# Substitutions in a nanobody designed against a PepSY domain-containing protein

The target was a PepSY domain-containing protein from Bacillales.

Target sequence, possibly a single domain of the protein: MAFTPPEIGHAAVDQQLTAQKTISKEEAKEIAQKQVKGRVLYVDLDRDDGVLKYEVIILTDKDQVYEVEINANTGQVIKVEQEND

Starting nanobody, numbered sequentially rather than by an antibody scheme: AVQLQASGGGFVQPGGSLRLSCAASGFTFSDYSMGWFRQAPGKEREFVSAIKKSNDNTYYADSVKGRFTISRDNSKNTVYLQMNSLRAEDTATYYCAATSFSHVPPGGIILFKYWGQGTQVTVSS

In silico complex, binder last:
Amino acid sequence: MAFTPPEIGHAAVDQQLTAQKTISKEEAKEIAQKQVKGRVLYVDLDRDDGVLKYEVIILTDKDQVYEVEINANTGQVIKVEQEND
Amino acid sequence: AVQLQASGGGFVQPGGSLRLSCAASGFTFSDYSMGWFRQAPGKEREFVSAIKKSNDNTYYADSVKGRFTISRDNSKNTVYLQMNSLRAEDTATYYCAATSFSHVPPGGIILFKYWGQGTQVTVSS
């Protein structure tokens, strides 16, 4: 039986529950650029279906355009989409 | 194959109204943001209006705010542009366009991949 103490993960989650805020635009750009290597053209913050998200547009060195959607509260990547593919 | 068919243009006097329609096929319409652009002879194609796919937020060029209204009907795969209080400077070929992206800023022509053939609007006395 593998037993992993949840103390560190558990305590970190509990401490963060009282700090409700959005990640920064700069953090969103960094997260998006880890998903798609390129130059950020646009960043927008919008609420859709109750989810606050960043919409980051990246132009790659092969002239492909991507949109990366990121949960603005958690920093989790919701979607990576290449233009019209 | 993706098709965008714009219609509803015509000749109208200053102060008049027209309603443009753009019927779309070849993609899941509700997954696309839609836009209207226009181009007068000898001028660059310019942004007129856009409507987002996910929440129907609308955006307008300053020159048309308060006079033009974009809307969409996902059940008919159609985007509309209601143009009121038309002026001579509104004379142009009007193009509808589509993108799968949620982000549709004014002037974001590079973000739109699919384009209709356009419909002519002429405003003159």

All structures and outcomes here came from computed predictions of the interface, not from measurements.

## K53R and F101W

The first mutant combined K53R in the binder's CDR2 loop with F101W in CDR3, and it ranked worse than the starting nanobody, which remained the working design. The substitutions enlarged a basic and an aromatic side chain, respectively. Neither nanobody could be placed reliably on the target, so contacts could not explain the difference.

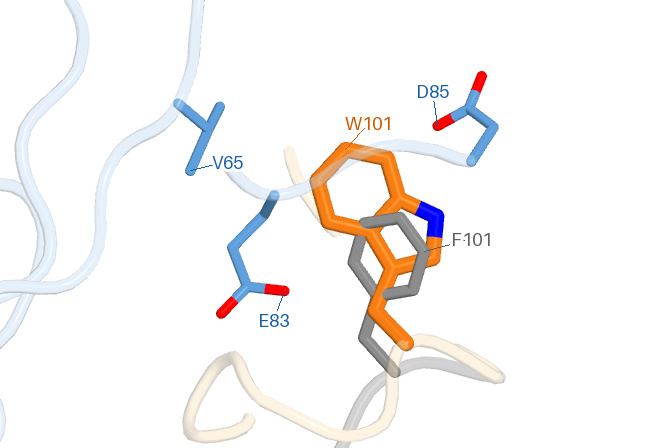
F101W near target V65, E83 and D85, with the old binder laid onto the new pose, the old side chain gray, the new one orange and target residues blue. Throughout, dashed lines are the polar contacts of just the one model drawn; some don't hold up in repeat predictions, and the text doesn't count them.

## F101N

Predicted affinity fell with F101N alone. Again there was no dependable pose, but the cost of exchanging a phenyl ring for a small polar amide suggested that bulk or hydrophobicity mattered here.

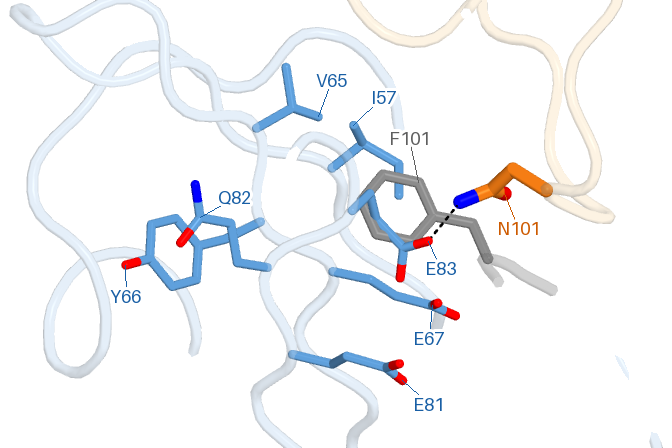
F101N among target I57, V65, Y66, E67 and E81 to E83.

## S100Y and K113H

The CDR3 pair S100Y and K113H underperformed in silico. It added a large ring and replaced a positive side chain with a mostly neutral one. With the binding geometry unresolved, neither change could be tied to a contact.

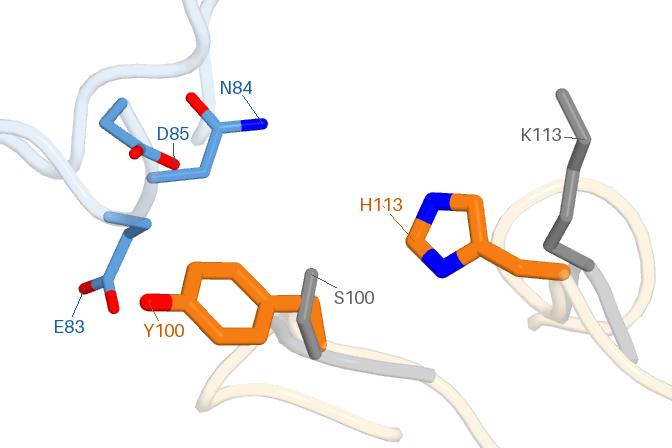
S100Y and K113H near target E83, N84 and D85, with the old binder laid onto the new pose.

## T99N and H103R

Together, T99N and H103R had a negative predicted effect. CDR3 acquired an amide and a long, positive side chain, but still found no convincing placement. Adding positive charge was apparently not enough, even against an acidic target.

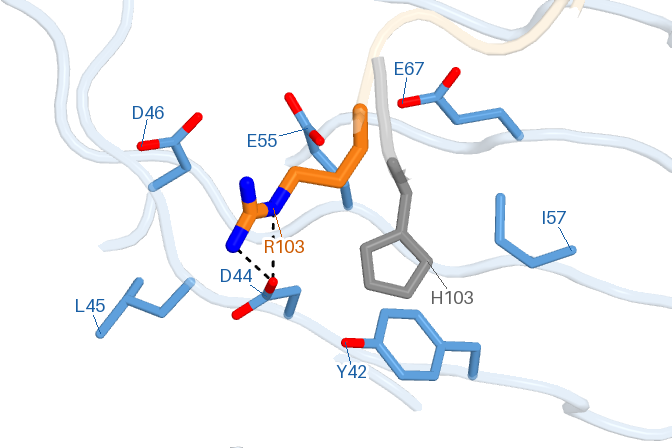
H103R with target Y42, D44, D46, E55, I57 and E67.

## S54I and S102V

Combining S54I in CDR2 with S102V in CDR3 was predicted to be damaging. Both swapped a hydroxyl-bearing side chain for a branched hydrocarbon. Lost hydrogen-bonding ability was a possible cause, though the poses were too uncertain to show it.

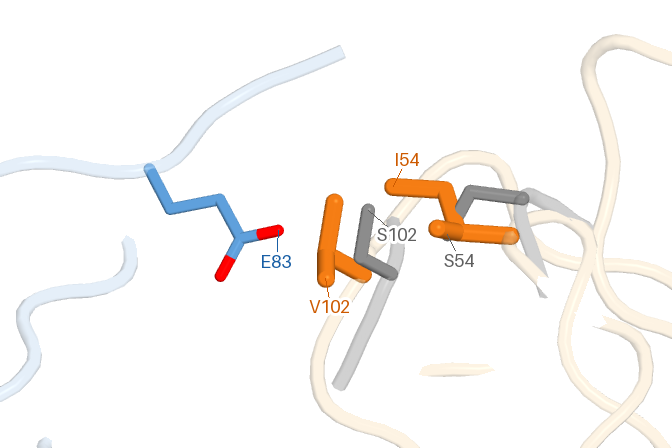
S102V and S54I with target E83, the old binder laid onto the new pose.

## H103I and I110L

H103I with I110L left the ranking about the same. The first put an aliphatic group in place of a polar ring in CDR3, while the second only moved a branch point. No clear binding mode emerged, and the starting nanobody stayed the working design.

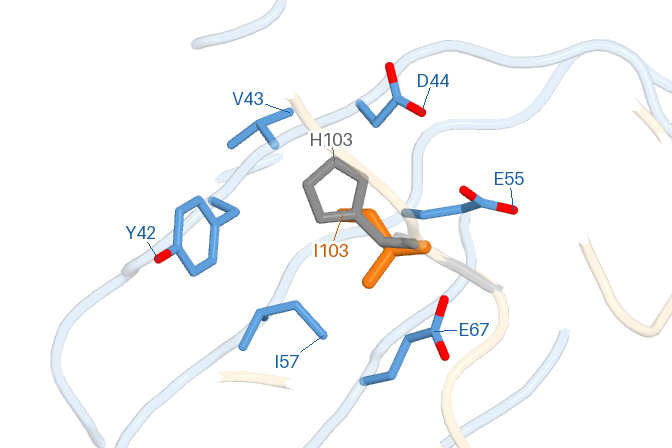
H103I beside target Y42 to D44, E55, I57 and E67.

## H103Y and G107N

Predicted affinity rose with H103Y and G107N, and this mutant became the working design. For the first time the binder had a credible pose, with CDR3 lying against the target's β-strands. Binder Y103 rested against target Y42, D44, E55 and I57 and made a backbone hydrogen bond to E67, whereas binder N107 only grazed target Y42.

The broad tyrosine ring may have helped seat the loop, and replacing a flexible glycine may have narrowed its range of shapes. Because the substitutions arrived together, neither could take sole credit.

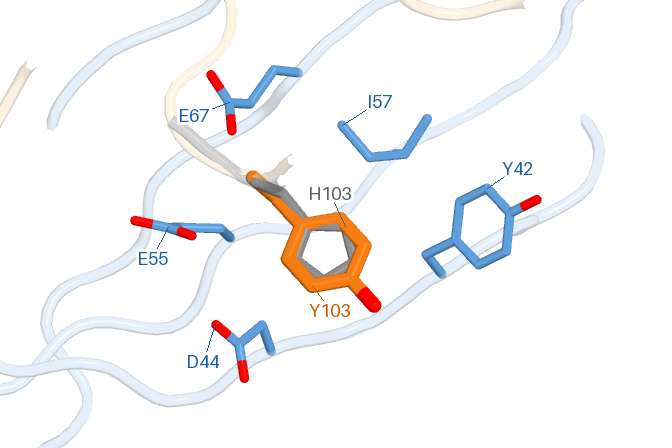
H103Y with target Y42, D44, E55, I57 and E67.

## T99S

T99S was predicted to be tolerated, ranking about level with the working design, and was not carried forward. Neither residue at this early CDR3 position kept a consistent contact with the target, which probably explained why removing a methyl group mattered little. Binder L111 gained packing against target Y42, without evident benefit.

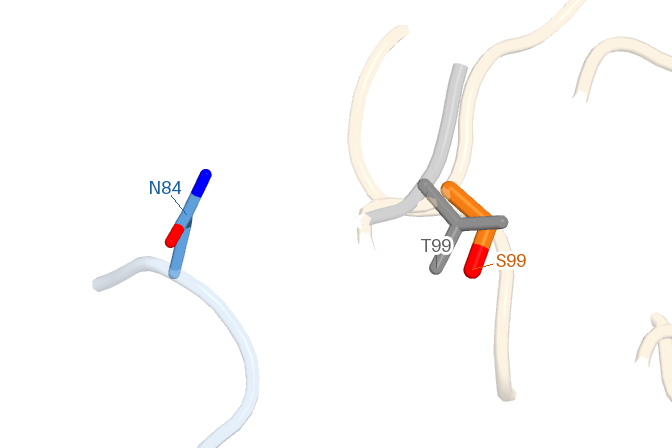
T99S shown with target N84.

## F101K and K113T

The mutant carrying F101K and K113T ranked far worse and no longer had a reliable pose. In the working design, binder F101 lay across target I57, V65, Y66, E67, E81, Q82 and E83, while binder K113 leaned on target N84.

Those glutamates might seem to invite a lysine. However, their methylene groups, together with isoleucine and valine, can offer a nonpolar bed better suited to a flat ring. Losing the ring was thus a plausible cause, although K113T could have contributed.

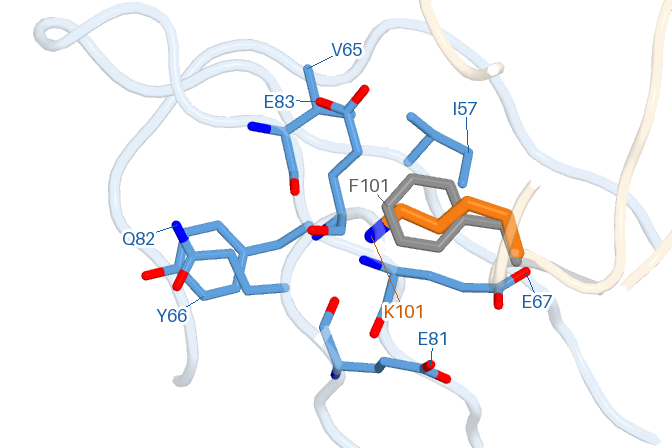
F101K laid onto the earlier design's pose, among target I57, V65, Y66, E67 and E81 to E83.

## S54D and F101M

Predicted affinity fell steeply with S54D and F101M, and the binder's placement again became uncertain. Binder S54 had lightly touched target D48 and K53, so an aspartate there risked repulsion from D48. Methionine kept binder position 101 hydrophobic but lacked the rigid face that had spanned the patch around target I57 and V65. Either change could have been responsible.

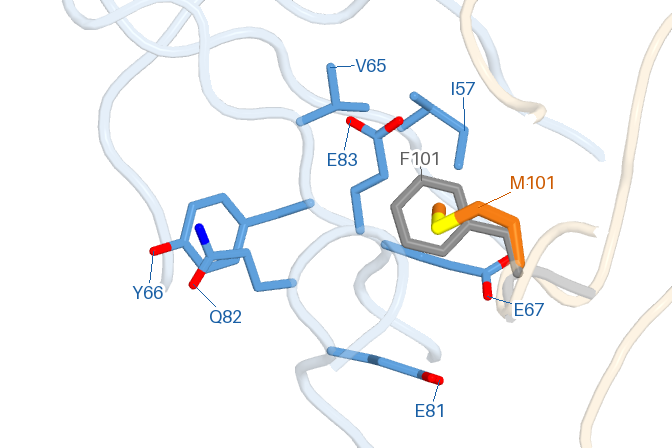
F101M laid onto the earlier design's pose, with target I57, V65, Y66, E67 and E81 to E83.

## Y103N and I110L

Y103N with I110L outperformed the working design in silico, and both substitutions were kept. Binder N103 gave up the tyrosine's packing against target Y42 and D44, but retained contact with E55 and I57 and the backbone hydrogen bond to E67. It also added a hydrogen bond to the backbone of target E55, an interaction well suited to a short amide.

Binder I110 had only brushed target E83, whereas L110 also made light contact with L41, Y42 and V65. Elsewhere, binder K52 settled against target D46, and binder L111 against target Y42. A well-placed polar bond may have outweighed the lost bulk, although the leucine's share was not isolated.

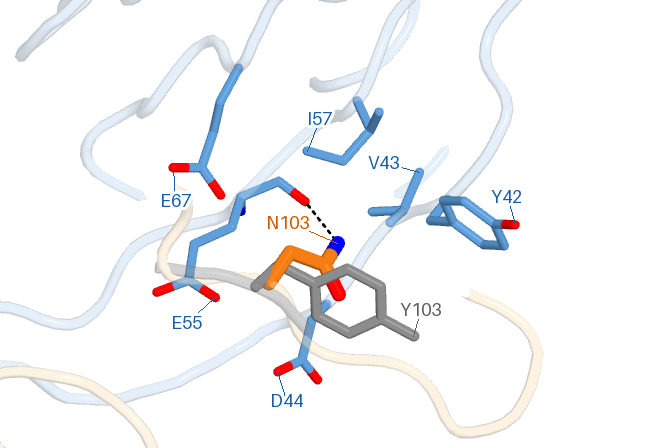
Y103N beside target Y42 to D44, E55, I57 and E67.

## S54T and F101M

The predicted effect of S54T with F101M was strongly negative. Binder T54 skimmed target D48 just as serine had. Binder M101, however, reached only target I57, E67 and E83, giving up V65, Y66, E81 and Q82. Its neighbors changed too: binder S100 lost its hydrogen bond to target E81, and binder S102 lost packing against target E55 while gaining a hydrogen bond to E67.

Methionine had now accompanied a large drop alongside two different substitutions at position 54. That pointed toward the missing ring, although F101M was never tested alone.

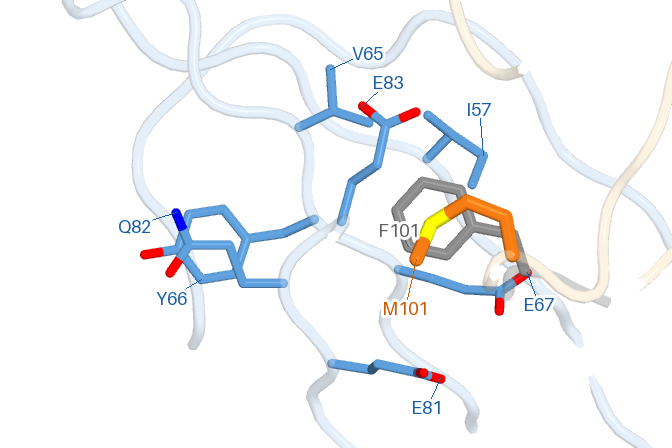
F101M among target I57, V65, Y66, E67 and E81 to E83.

## S100P

S100P was predicted to be advantageous and joined the working design. The serine had hydrogen-bonded to target E81, whereas proline made only glancing contact with E81 and E83, so direct contacts did not explain the gain. Proline restricts backbone rotation, and it may have held CDR3 in a shape that presented the neighboring F101 well.

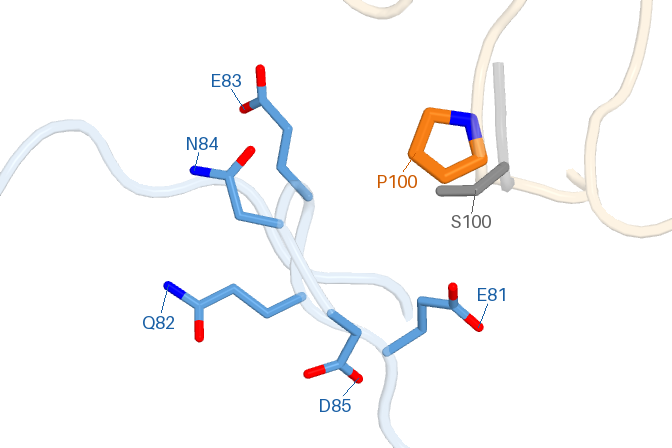
S100P alongside target E81 to D85.

## S102N and P105G

With S102N and P105G, the binder underperformed badly in silico. Binder N102 preserved the serine's backbone hydrogen bond to target E67 and its hydrogen bond to E69, but no longer fitted against E55. Binder P105 had rested on target Y42, while glycine made no lasting contact. Reduced packing and a looser loop were both reasonable explanations, and this pair could not separate them.

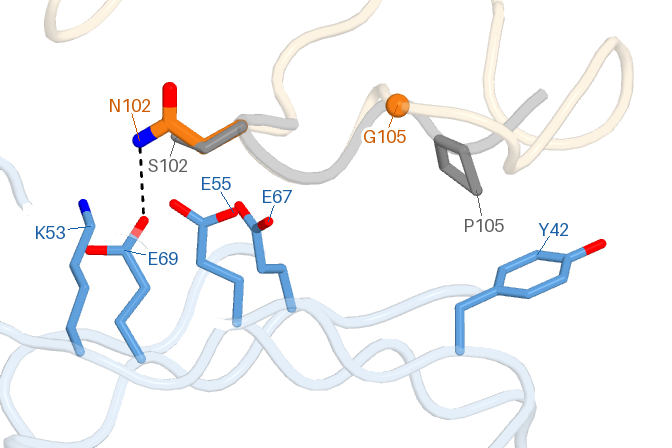
S102N and P105G with target Y42, K53, E55, E67 and E69.

## P100I and L111F

Pairing P100I with L111F made predicted affinity fall sharply. Binder I100 remained marginal, just reaching target E81, Q82 and E83. Binder F111 kept the leucine's contacts with target Y42 and I57 and added L41 and V65, but the backbone hydrogen bond between binder N107 and target Y42 disappeared.

Touching more of the target therefore did not guarantee a better prediction. The larger ring may have displaced the loop, or removing proline may have released a useful constraint.

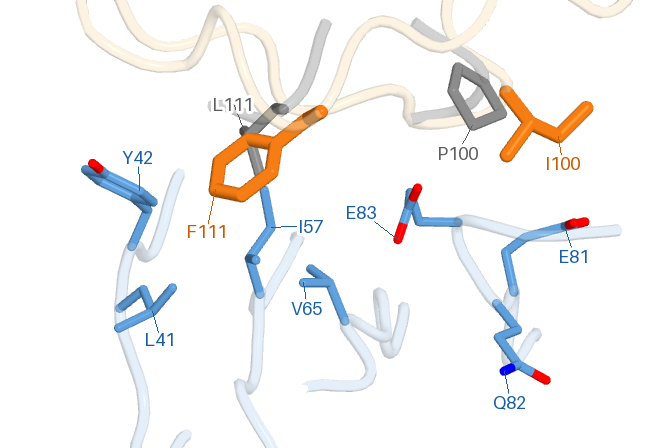
L111F and P100I with target L41, Y42, I57, V65 and E81 to E83.

## N103K

On its own, N103K was predicted to be severely damaging, and it left no trustworthy pose. The asparagine had nestled against target E55 and I57, with backbone-mediated hydrogen bonds to E55 and E67. Lysine complemented the local charge, but its long, flexible chain probably could not reproduce that close fit. Size alone was an unlikely cause, since tyrosine had been accommodated here.

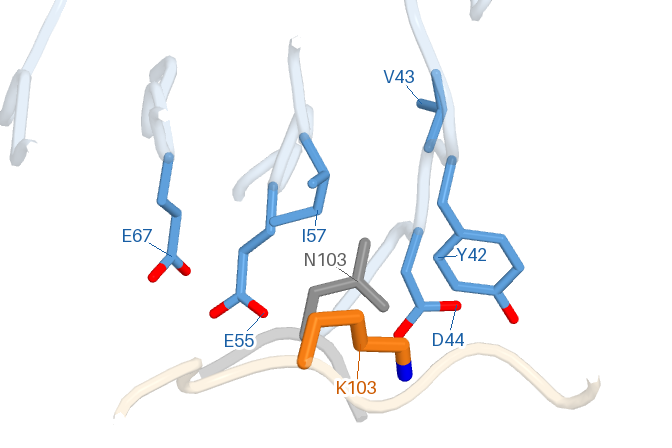
N103K beside target Y42 to D44, E55, I57 and E67.

## K52R and F101E

K52R with F101E ranked far worse, and the complex lost its defined arrangement. Binder K52 had formed salt bridges with target D44, D46 and E55. Arginine kept the charge, but its broader tip may have fitted that cluster poorly. Meanwhile, F101E replaced the extensively packed ring with a negative charge where target E67, E81 and E83 had been its neighbors. Repulsion and lost packing were likely contributors, leaving the arginine's own effect unknown.

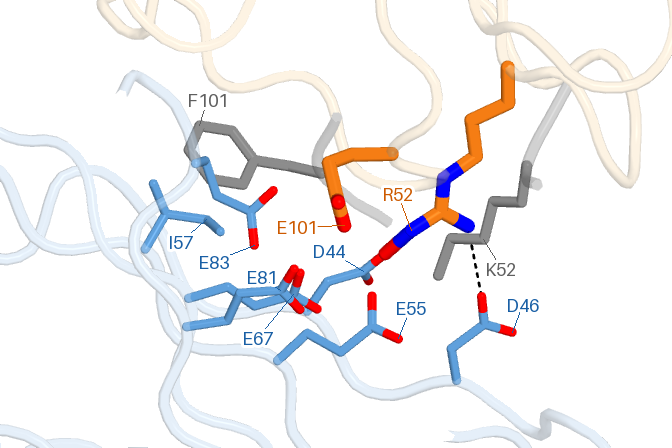
F101E and K52R with target D44, D46, E55, I57, E67, E81 and E83.

## The final design

The best design overall was the one obtained with S100P: AVQLQASGGGFVQPGGSLRLSCAASGFTFSDYSMGWFRQAPGKEREFVSAIKKSNDNTYYADSVKGRFTISRDNSKNTVYLQMNSLRAEDTATYYCAATPFSNVPPNGILLFKYWGQGTQVTVSS

It differed from the starting nanobody by S100P, H103N, G107N and I110L, all in CDR3. It ranked far better than the start, and its predicted interface was moderately confident.

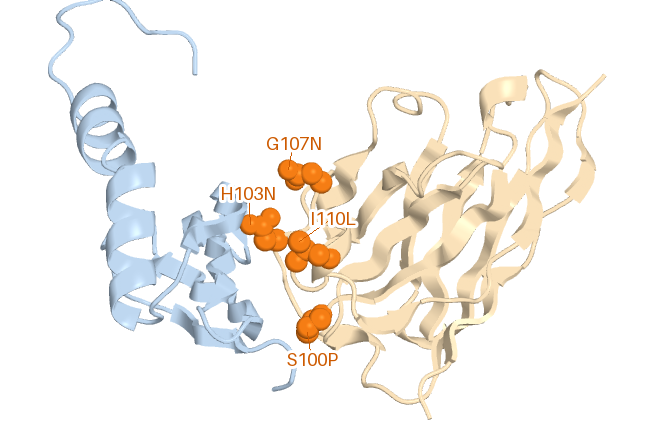
The whole final complex, with the target pale blue, the binder pale orange and the side chains that differ from the start as orange spheres.

## What the predictions favored against this target

The predictions favored a CDR3 fitted closely against the target's strands. At binder position 101 they preferred phenylalanine, spread over target I57, V65, Y66 and the adjacent glutamates; every mutant that replaced it ranked worse, though only F101N did so in isolation. At binder position 103, the best designs carried a short, neutral amide bonded to the backbone of target E55. Between these positions, the small S102 supplied hydrogen bonds to target E67 and E69.

Around that core, proline was favored at binder position 100, probably for loop shape, while binder P105, N107 and L111 gathered around target Y42. CDR2 provided a polar complement: binder K52 paired with target D44, D46 and E55, binder S54 hydrogen-bonded to target D48, and binder N55 and N57 did so to target D46. Binder K53 sat near the like-charged target K79, a possible liability that remained unresolved.

The predictions argued against trading the ring at binder position 101 or the amide at 103 for a charged side chain, however acidic the surroundings. More tentatively, because the evidence came from paired substitutions, they disfavored removing the binder's prolines at 100 and 105 or enlarging its residues at 54, 102 and 111.